Fitting a minibinder to a halobacterial output domain-containing protein

How does a small helical protein grip a surface made mostly of loops, where charged groups lie among threonines, leucines and aromatic rings? Covering the oily patches is generally favorable, but each polar group taken out of water needs a new partner. This is the problem posed by a site on the target, a halobacterial output domain-containing protein. All structures here are computed, and every effect on binding is judged from those models rather than measured.

The target sequence, which may be one domain of the protein, is: MATLQAATTSTGAIVSDPQAVRELCESYCFGTLDWEVTDDGELTIWGFDDFEVYEARENGLPDYAGGIVTHEFLRELADHLEADEELDIQTAGFTKCRFPVLAKRYVVRDGEVLHTDLSSPEPIDE

The starting binder, 70 residues long, is: SLEIIINLLIALAKVSPDRYEHFRSLFLNHRDFFLDIVEMNPDYIKKIKDPIDLYQYMVHQYKKTMKYNN

In silico complex, binder last:
């Protein structure tokens, strides 16, 4: 059985309350991904993992029994972006045999969360 | 990395025989997979001190990967 290898990156986005966003991010688990909110309030997310968010248990480990809460996290985050800021989170993954099996993108902007993945093809003629 | 797996099995045998048998079966059927998981994330795995939590992490990785290997 081949392991999943994935990478997630984001653009940077200025948040309206850096400390509130640090506390928000600390209440969740992002697998082995890293995140940073700089002193200037720029949030980034990155690493070599899938982008699946869980609530953090008191010991800092994921609450797997609570299920995936990626959309809940992103909706909360959307309320904390500065006006006209956009956070674009892209994930790509493949098996150890180099077969692409995962591609997804979240865009957080204007108080909204937009999502696309491999299972959402759209017609090219609109 | 095998040492981490063996230590987990020993610890599970003491605290949760049902989880021990489950993980032992998974490991015997998917040895290279679990060895790769340990090697991909060694610093993260070292932070997980409770054997039940490490078991949950390993099973989670297995279930996630099964989704993409069909």
């Amino acid at each position: 059985m081949a392991t999943l290898q994935a990478a997630t990156t984001s653009t940077g986005a200025i948040v309206s309350d850096p400390q509130a966003v640090r506390e928000l991010c600390e209440s969740y688990c992002f697998g082995t991904l890293d995140w940073e909110v700089t002193d200037d309030g720029e949030l980034t997310i990155w690493g070599f993992d899938d982008f699946e968010v869980y609530e953090a248990r008191e010991n800092g480990l994921p609450d797997y029994a609570g299920g995936i809460v990626t959309h809940e996290f992103l909706r909360e985050l959307a309320d904390h972006l500065e006006a006209d800021e956009e956070l674009d989170i892209q994930t790509a993954g493949f098996t150890k045999c180099r077969f692409p099996v995962l591609a997804k993108r979240y865009v957080v902007r204007d108080g909204e969360v937009l999502h696309t993945d491999l299972s959402s093809p759209e017609p090219i003629d609109e | 990395s095998l040492e981490i797996i063996i230590n987990l099995l020993i610890a599970l045998a003491k605290v949760s025989p049902d989880r021990y048998e489950h993980f032992r079966s998974l490991f015997l059927n998917h040895r290279d997979f679990f060895l790769d998981i340990v090697e991909m994330n060694p610093d993260y795995i070292k932070k997980i001190k409770d054997p039940i939590d490490l078991y949950q992490y390993m099973v989670h990785q297995y279930k996630k990967t099964m989704k993409y290997n069909n």

Each design is made from, and compared with, the best binder so far, called the template. Substitutions are always in the binder.

What happens on changing D to Y at position 53, in helix 5? Predicted binding is far weaker. D53 forms a salt bridge with target R57, hydrogen-bonds to target N59 and rests against target L61. The tyrosine design cannot be placed on the target with confidence, plausibly because a bulky neutral ring cannot stand in for a compact negative charge. D53 stays.

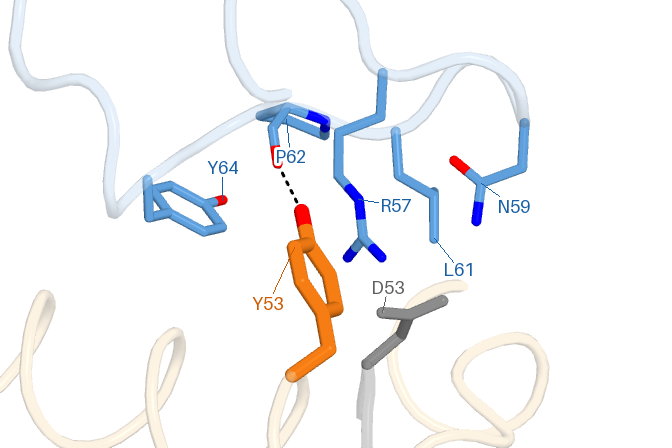
D to Y at position 53, with the old side chain in gray, the new one in orange, and target R57, N59, L61, P62 and Y64 in blue. The close-ups each come from a single predicted structure, whose polar contacts are dashed; the text follows the consensus of the predictions, so the two can differ.

How does N to H at position 41, in a loop, fare? This design is a better predicted binder and becomes the template. The asparagine only grazes target T32, whereas the histidine settles against it and hydrogen-bonds to the backbone of target F48. A ring seems to fill this space better than a small amide.

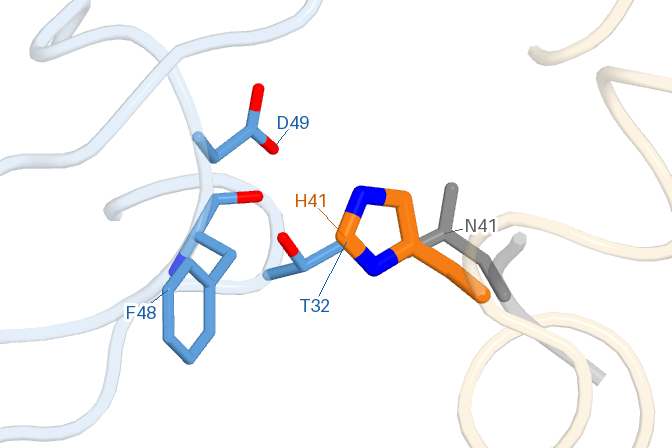
N to H at position 41, with target T32, F48 and D49.

What follows from Y to F at position 57, in helix 5? The substitution is predicted to boost binding and is carried forward. Y57 makes only glancing contact with target T32 and Y64, while F57 sits firmly on T32, perhaps because there is no longer a hydroxyl to accommodate. Elsewhere, binder D36 gains a hydrogen bond to target T3, and binder H41 trades its bond to target F48 for contact with target D49.

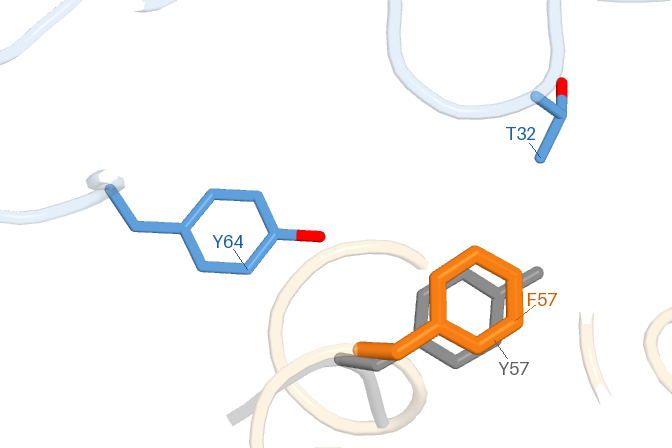
Y to F at position 57, with target T32 and Y64.

What does D to Q at position 36, in helix 3, do? Predicted binding is weaker, so D36 remains. Glutamine keeps the hydrogen bond to target T3 but gives up the packing there and the salt bridge with target K96. Binder H41 also loses touch with target D49. The negative charge facing the lysine probably matters.

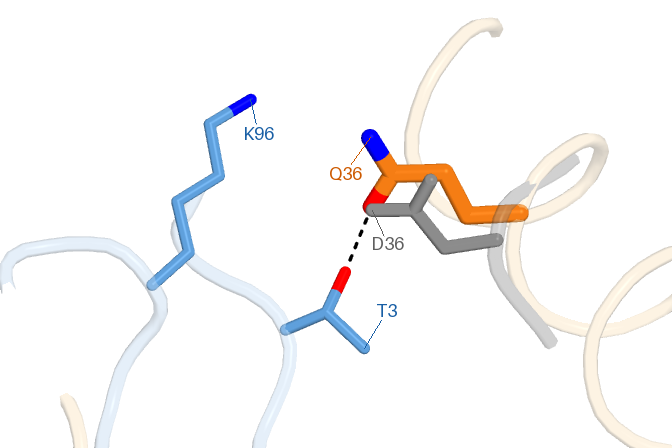
D to Q at position 36, with target T3 and K96.

What if M to W at position 40, in helix 3, comes with I to T at position 48, in a loop? The design is expected to be a much weaker binder and is set aside. In the template, M40 lies against target T3 and I48 against target L61, but the new design yields no reliable complex. Tryptophan may crowd the interface, or threonine may cover the leucine poorly; the effects cannot be separated.

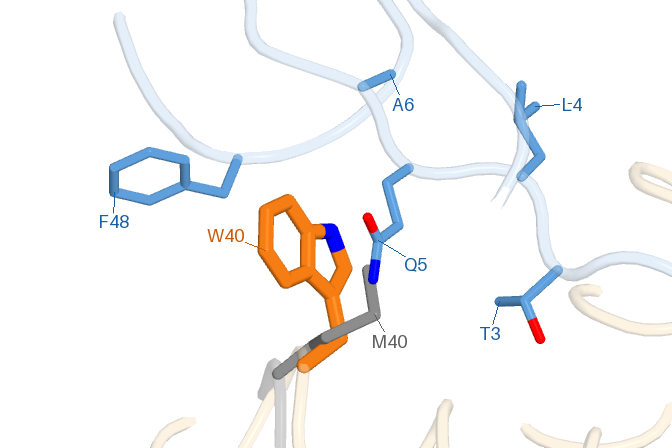
M to W at position 40, with target T3, L4, Q5, A6 and F48.

How does the binder respond to N to E at position 69, in the loop at its tail? It is a poorer predicted binder, and the template stands. Both side chains hydrogen-bond to the backbone of target A2, so the contacts do not explain the difference. One possibility is that a charge is costly to take out of water here.

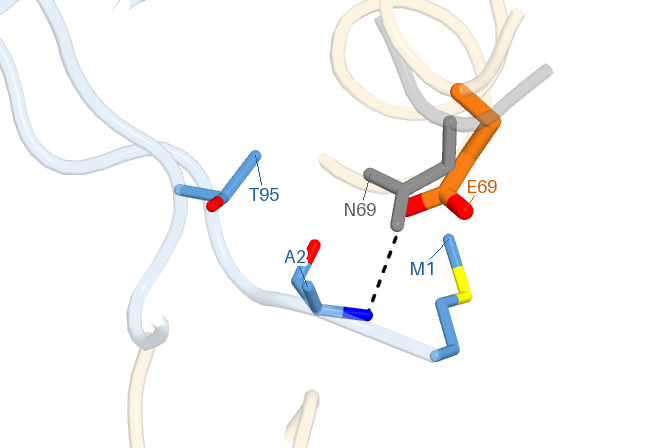
N to E at position 69, with target M1, A2 and T95.

And N to Y at position 69? This is also predicted to diminish binding and is not kept. Tyrosine retains the bond to the target A2 backbone and adds packing on target M1, A2 and T95. However, binder T65 comes away from target M1, and binder Y68 from target L102. The large ring appears to gain its contacts at its neighbors' expense.

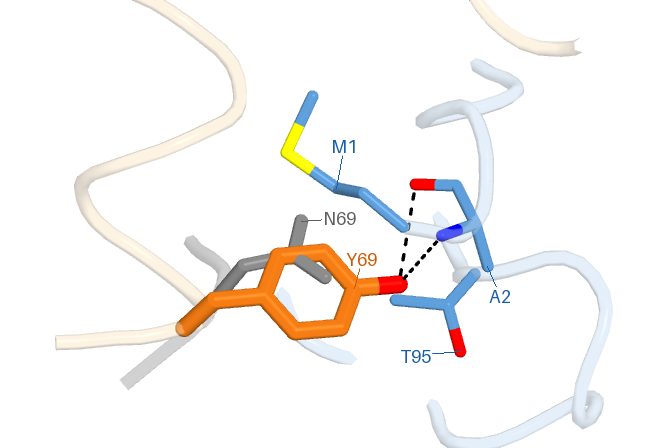
N to Y at position 69, with target M1, A2 and T95.

What is the effect of Q to E at position 56, in helix 5? Predicted binding is about the same, and the template keeps Q56. Either residue leans on target Y64, which suggests that their shared shape counts for more here than their charge.

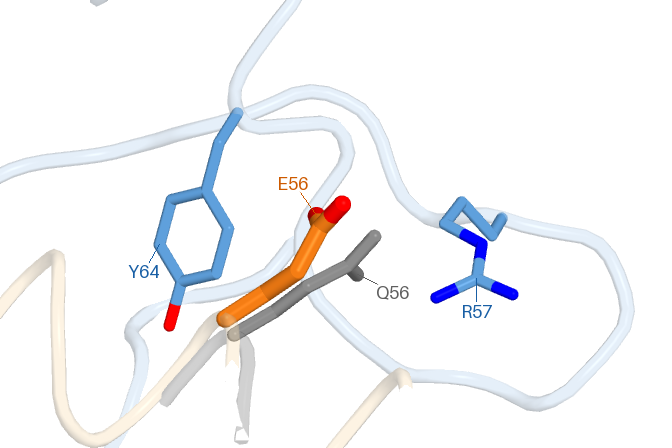
Q to E at position 56, with target R57 and Y64.

Where does N to Q at position 69 lead? It leaves predicted binding essentially unchanged, so N69 stays. Glutamine preserves the bond to the target A2 backbone and also touches target M1. Taken with glutamate and tyrosine, this points to a preference for a neutral amide of modest size.

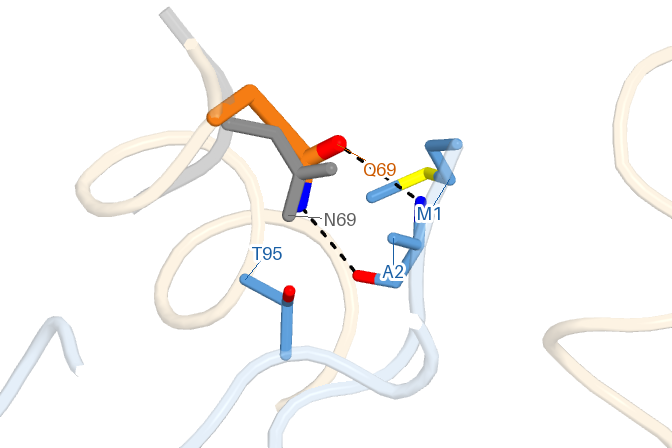
N to Q at position 69, with target M1, A2 and T95.

What comes of pairing Y to G at position 44, in helix 4, with H to F at position 60, in helix 5? Predicted binding is much weaker, and neither is adopted. Y44 covers target G31 and T32, while H60 hydrogen-bonds to target Y54 and nestles against target Y54 and Y64. No trustworthy arrangement emerges for the new design. Glycine removes a ring and can loosen a helix, and phenylalanine cannot make histidine's hydrogen bond, so either or both could be responsible.

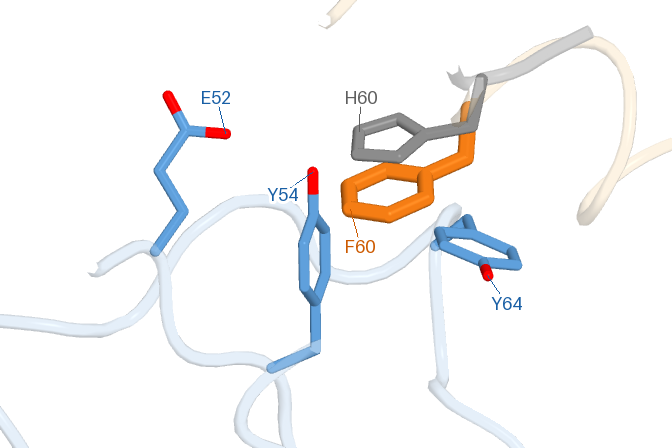
H to F at position 60, with target E52, Y54 and Y64.

How about Y to Q at position 68, in helix 5? The result is a poorer predicted binder, so Y68 is retained. The tyrosine lies across target L4, V101 and L102, a hydrophobic patch on the strands. Glutamine exchanges that packing for a hydrogen bond to the V101 backbone, apparently too little in return.

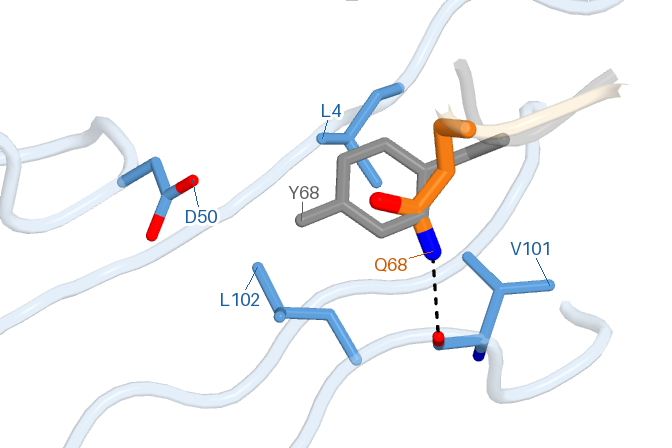
Y to Q at position 68, with target L4, D50, V101 and L102.

What happens with F to I at position 57? Binding is predicted to be weaker, and F57 stays. Isoleucine touches target Y64 instead of target T32. Since both it and tyrosine trail phenylalanine, the position seems to favor a flat, nonpolar ring that sits well on T32.

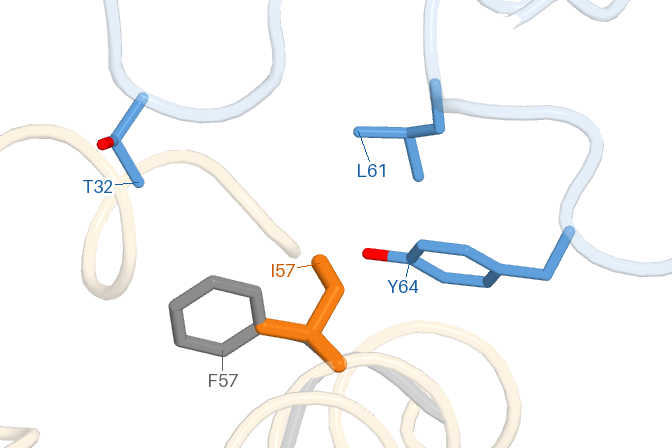
F to I at position 57, with target T32, L61 and Y64.

What does M to E at position 66, in helix 5, bring? Predicted binding hardly moves, and M66 remains. The methionine rests on target M1, which glutamate only brushes. This contact looks dispensable, perhaps because other binder residues also surround M1.

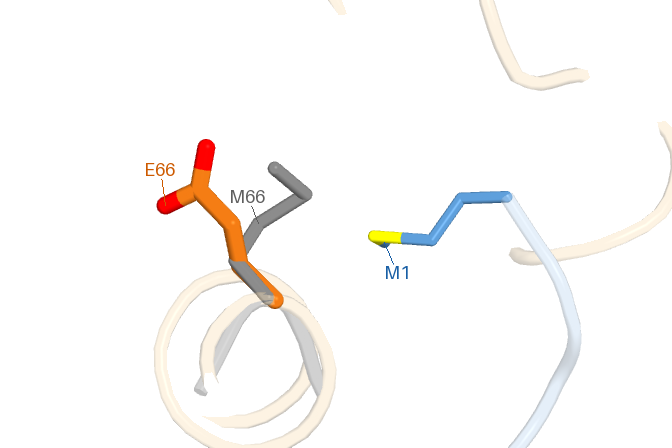
M to E at position 66, with target M1.

How does a design fare with both F to V at position 33, in helix 3, and H to F at position 41? It is expected to be a stronger binder, and both substitutions enter the template. V33 keeps the contact with target M1 but no longer reaches target T3, while F41 meets target T32 and D49 as histidine does. Elsewhere, binder D36 now packs against target K96, binder Q61 hydrogen-bonds to target D49, and binder K64 gains a salt bridge with target E52. The benefit may come from this resettling, though neither substitution can be credited alone.

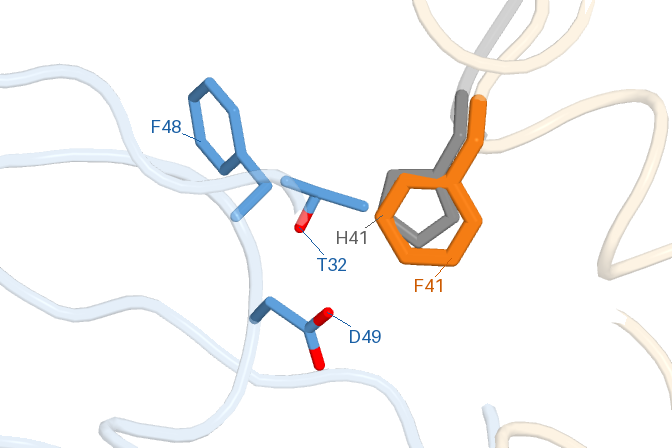
H to F at position 41, with target T32, F48 and D49.

What about Y to H at position 44 together with Y to F at position 68? The pair is predicted to diminish binding, and both tyrosines stay. H44 holds on to target T32 but loses target G31, whereas F68 covers target L4, V101 and L102 just as Y68 does. The contacts point toward the smaller ring at position 44, but a role for the Y68 hydroxyl cannot be excluded.

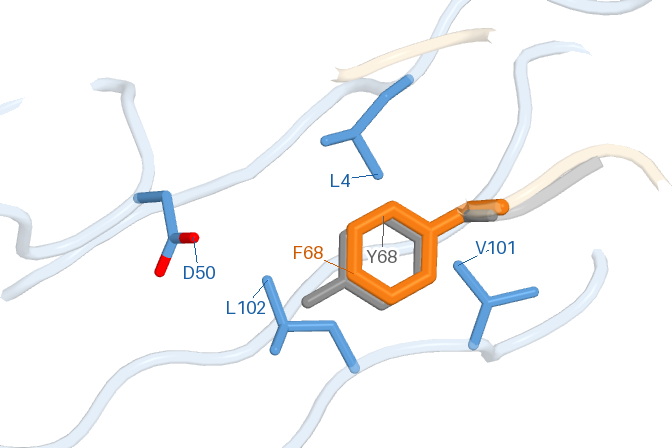
Y to F at position 68, with target L4, D50, V101 and L102.

What results from D to E at position 53 plus K to H at position 64, both in helix 5? This is a far poorer predicted binder, so the template is unchanged. E53 keeps aspartate's contacts with target R57, N59 and L61. H64 still touches target L4, but replaces lysine's salt bridges to target D49 and E52 with packing and a hydrogen bond at target D50. Binder I48 also parts from target L61, and binder H60 loses its hydrogen bonds to target E52 and Y54. Losing a positive charge beside an acidic loop is a likely cause, although the longer glutamate may also displace its neighbors.

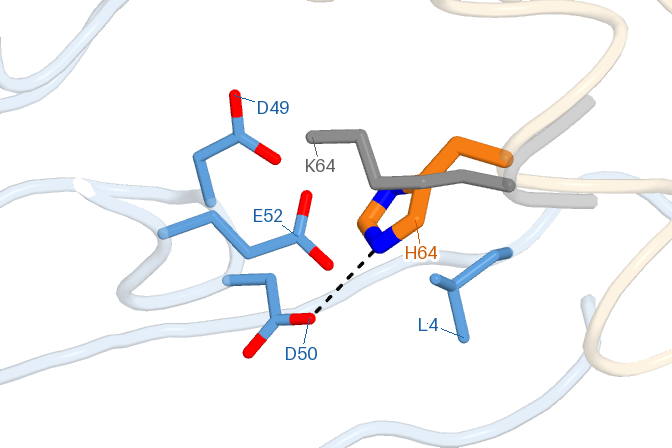
K to H at position 64, with target L4, D49, D50 and E52.

How does D to G at position 32, in helix 3, turn out? Predicted binding is much the same, and D32 is kept. Both residues merely skim target T3, as befits a position at the edge of the interface.

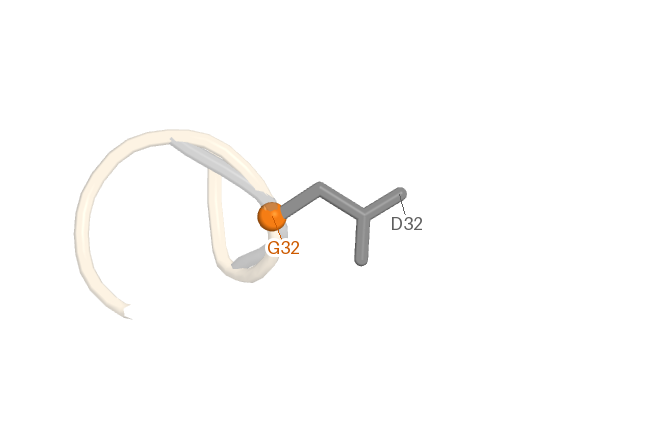
D to G at position 32, with no target residue close enough to be drawn.

The best design overall differs from the start by F to V at position 33, N to F at position 41 and Y to F at position 57. Its predicted binding is far stronger than that of the start, and its interface is modelled with confidence. Its sequence is: SLEIIINLLIALAKVSPDRYEHFRSLFLNHRDVFLDIVEMFPDYIKKIKDPIDLYQFMVHQYKKTMKYNN

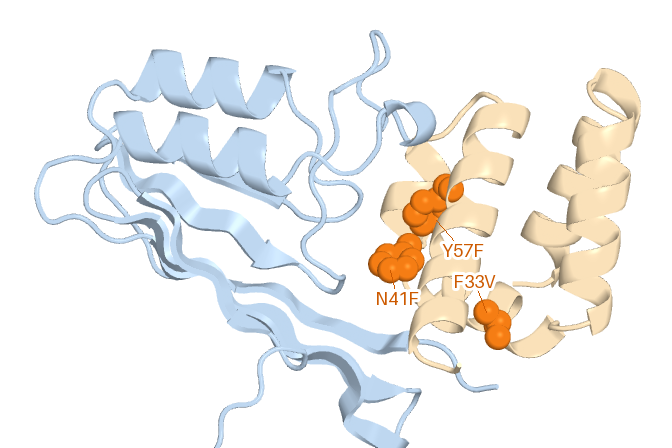
The whole final complex, with the target in pale blue, the binder in pale orange and the side chains that differ from the start as orange spheres.

What, then, does this target want from a binder? The predictions favor matched charges: binder D53 at target R57, binder D36 at target K96 and, on the evidence of a paired substitution, binder K64 at target D49 and E52. They favor rings around target T32, supplied by binder F41, Y44 and F57, and an aromatic residue such as Y68 over target L4, V101 and L102. The best design also sets binder H60 against target E52, Y54 and Y64, and keeps nonpolar side chains at positions 33, 40 and 48, although these, like F41 and Y44, are tested only in pairs. A neutral amide suits position 69, while positions 32, 56 and 66 tolerate the substitutions tried.

The predictions disfavor removing those matched charges, shrinking the rings at positions 44, 57 and 68, and placing an acid or a large ring at position 69. They also caution against judging a substitution by its own contacts, since a side chain can touch more of the target while its neighbors lose their hold.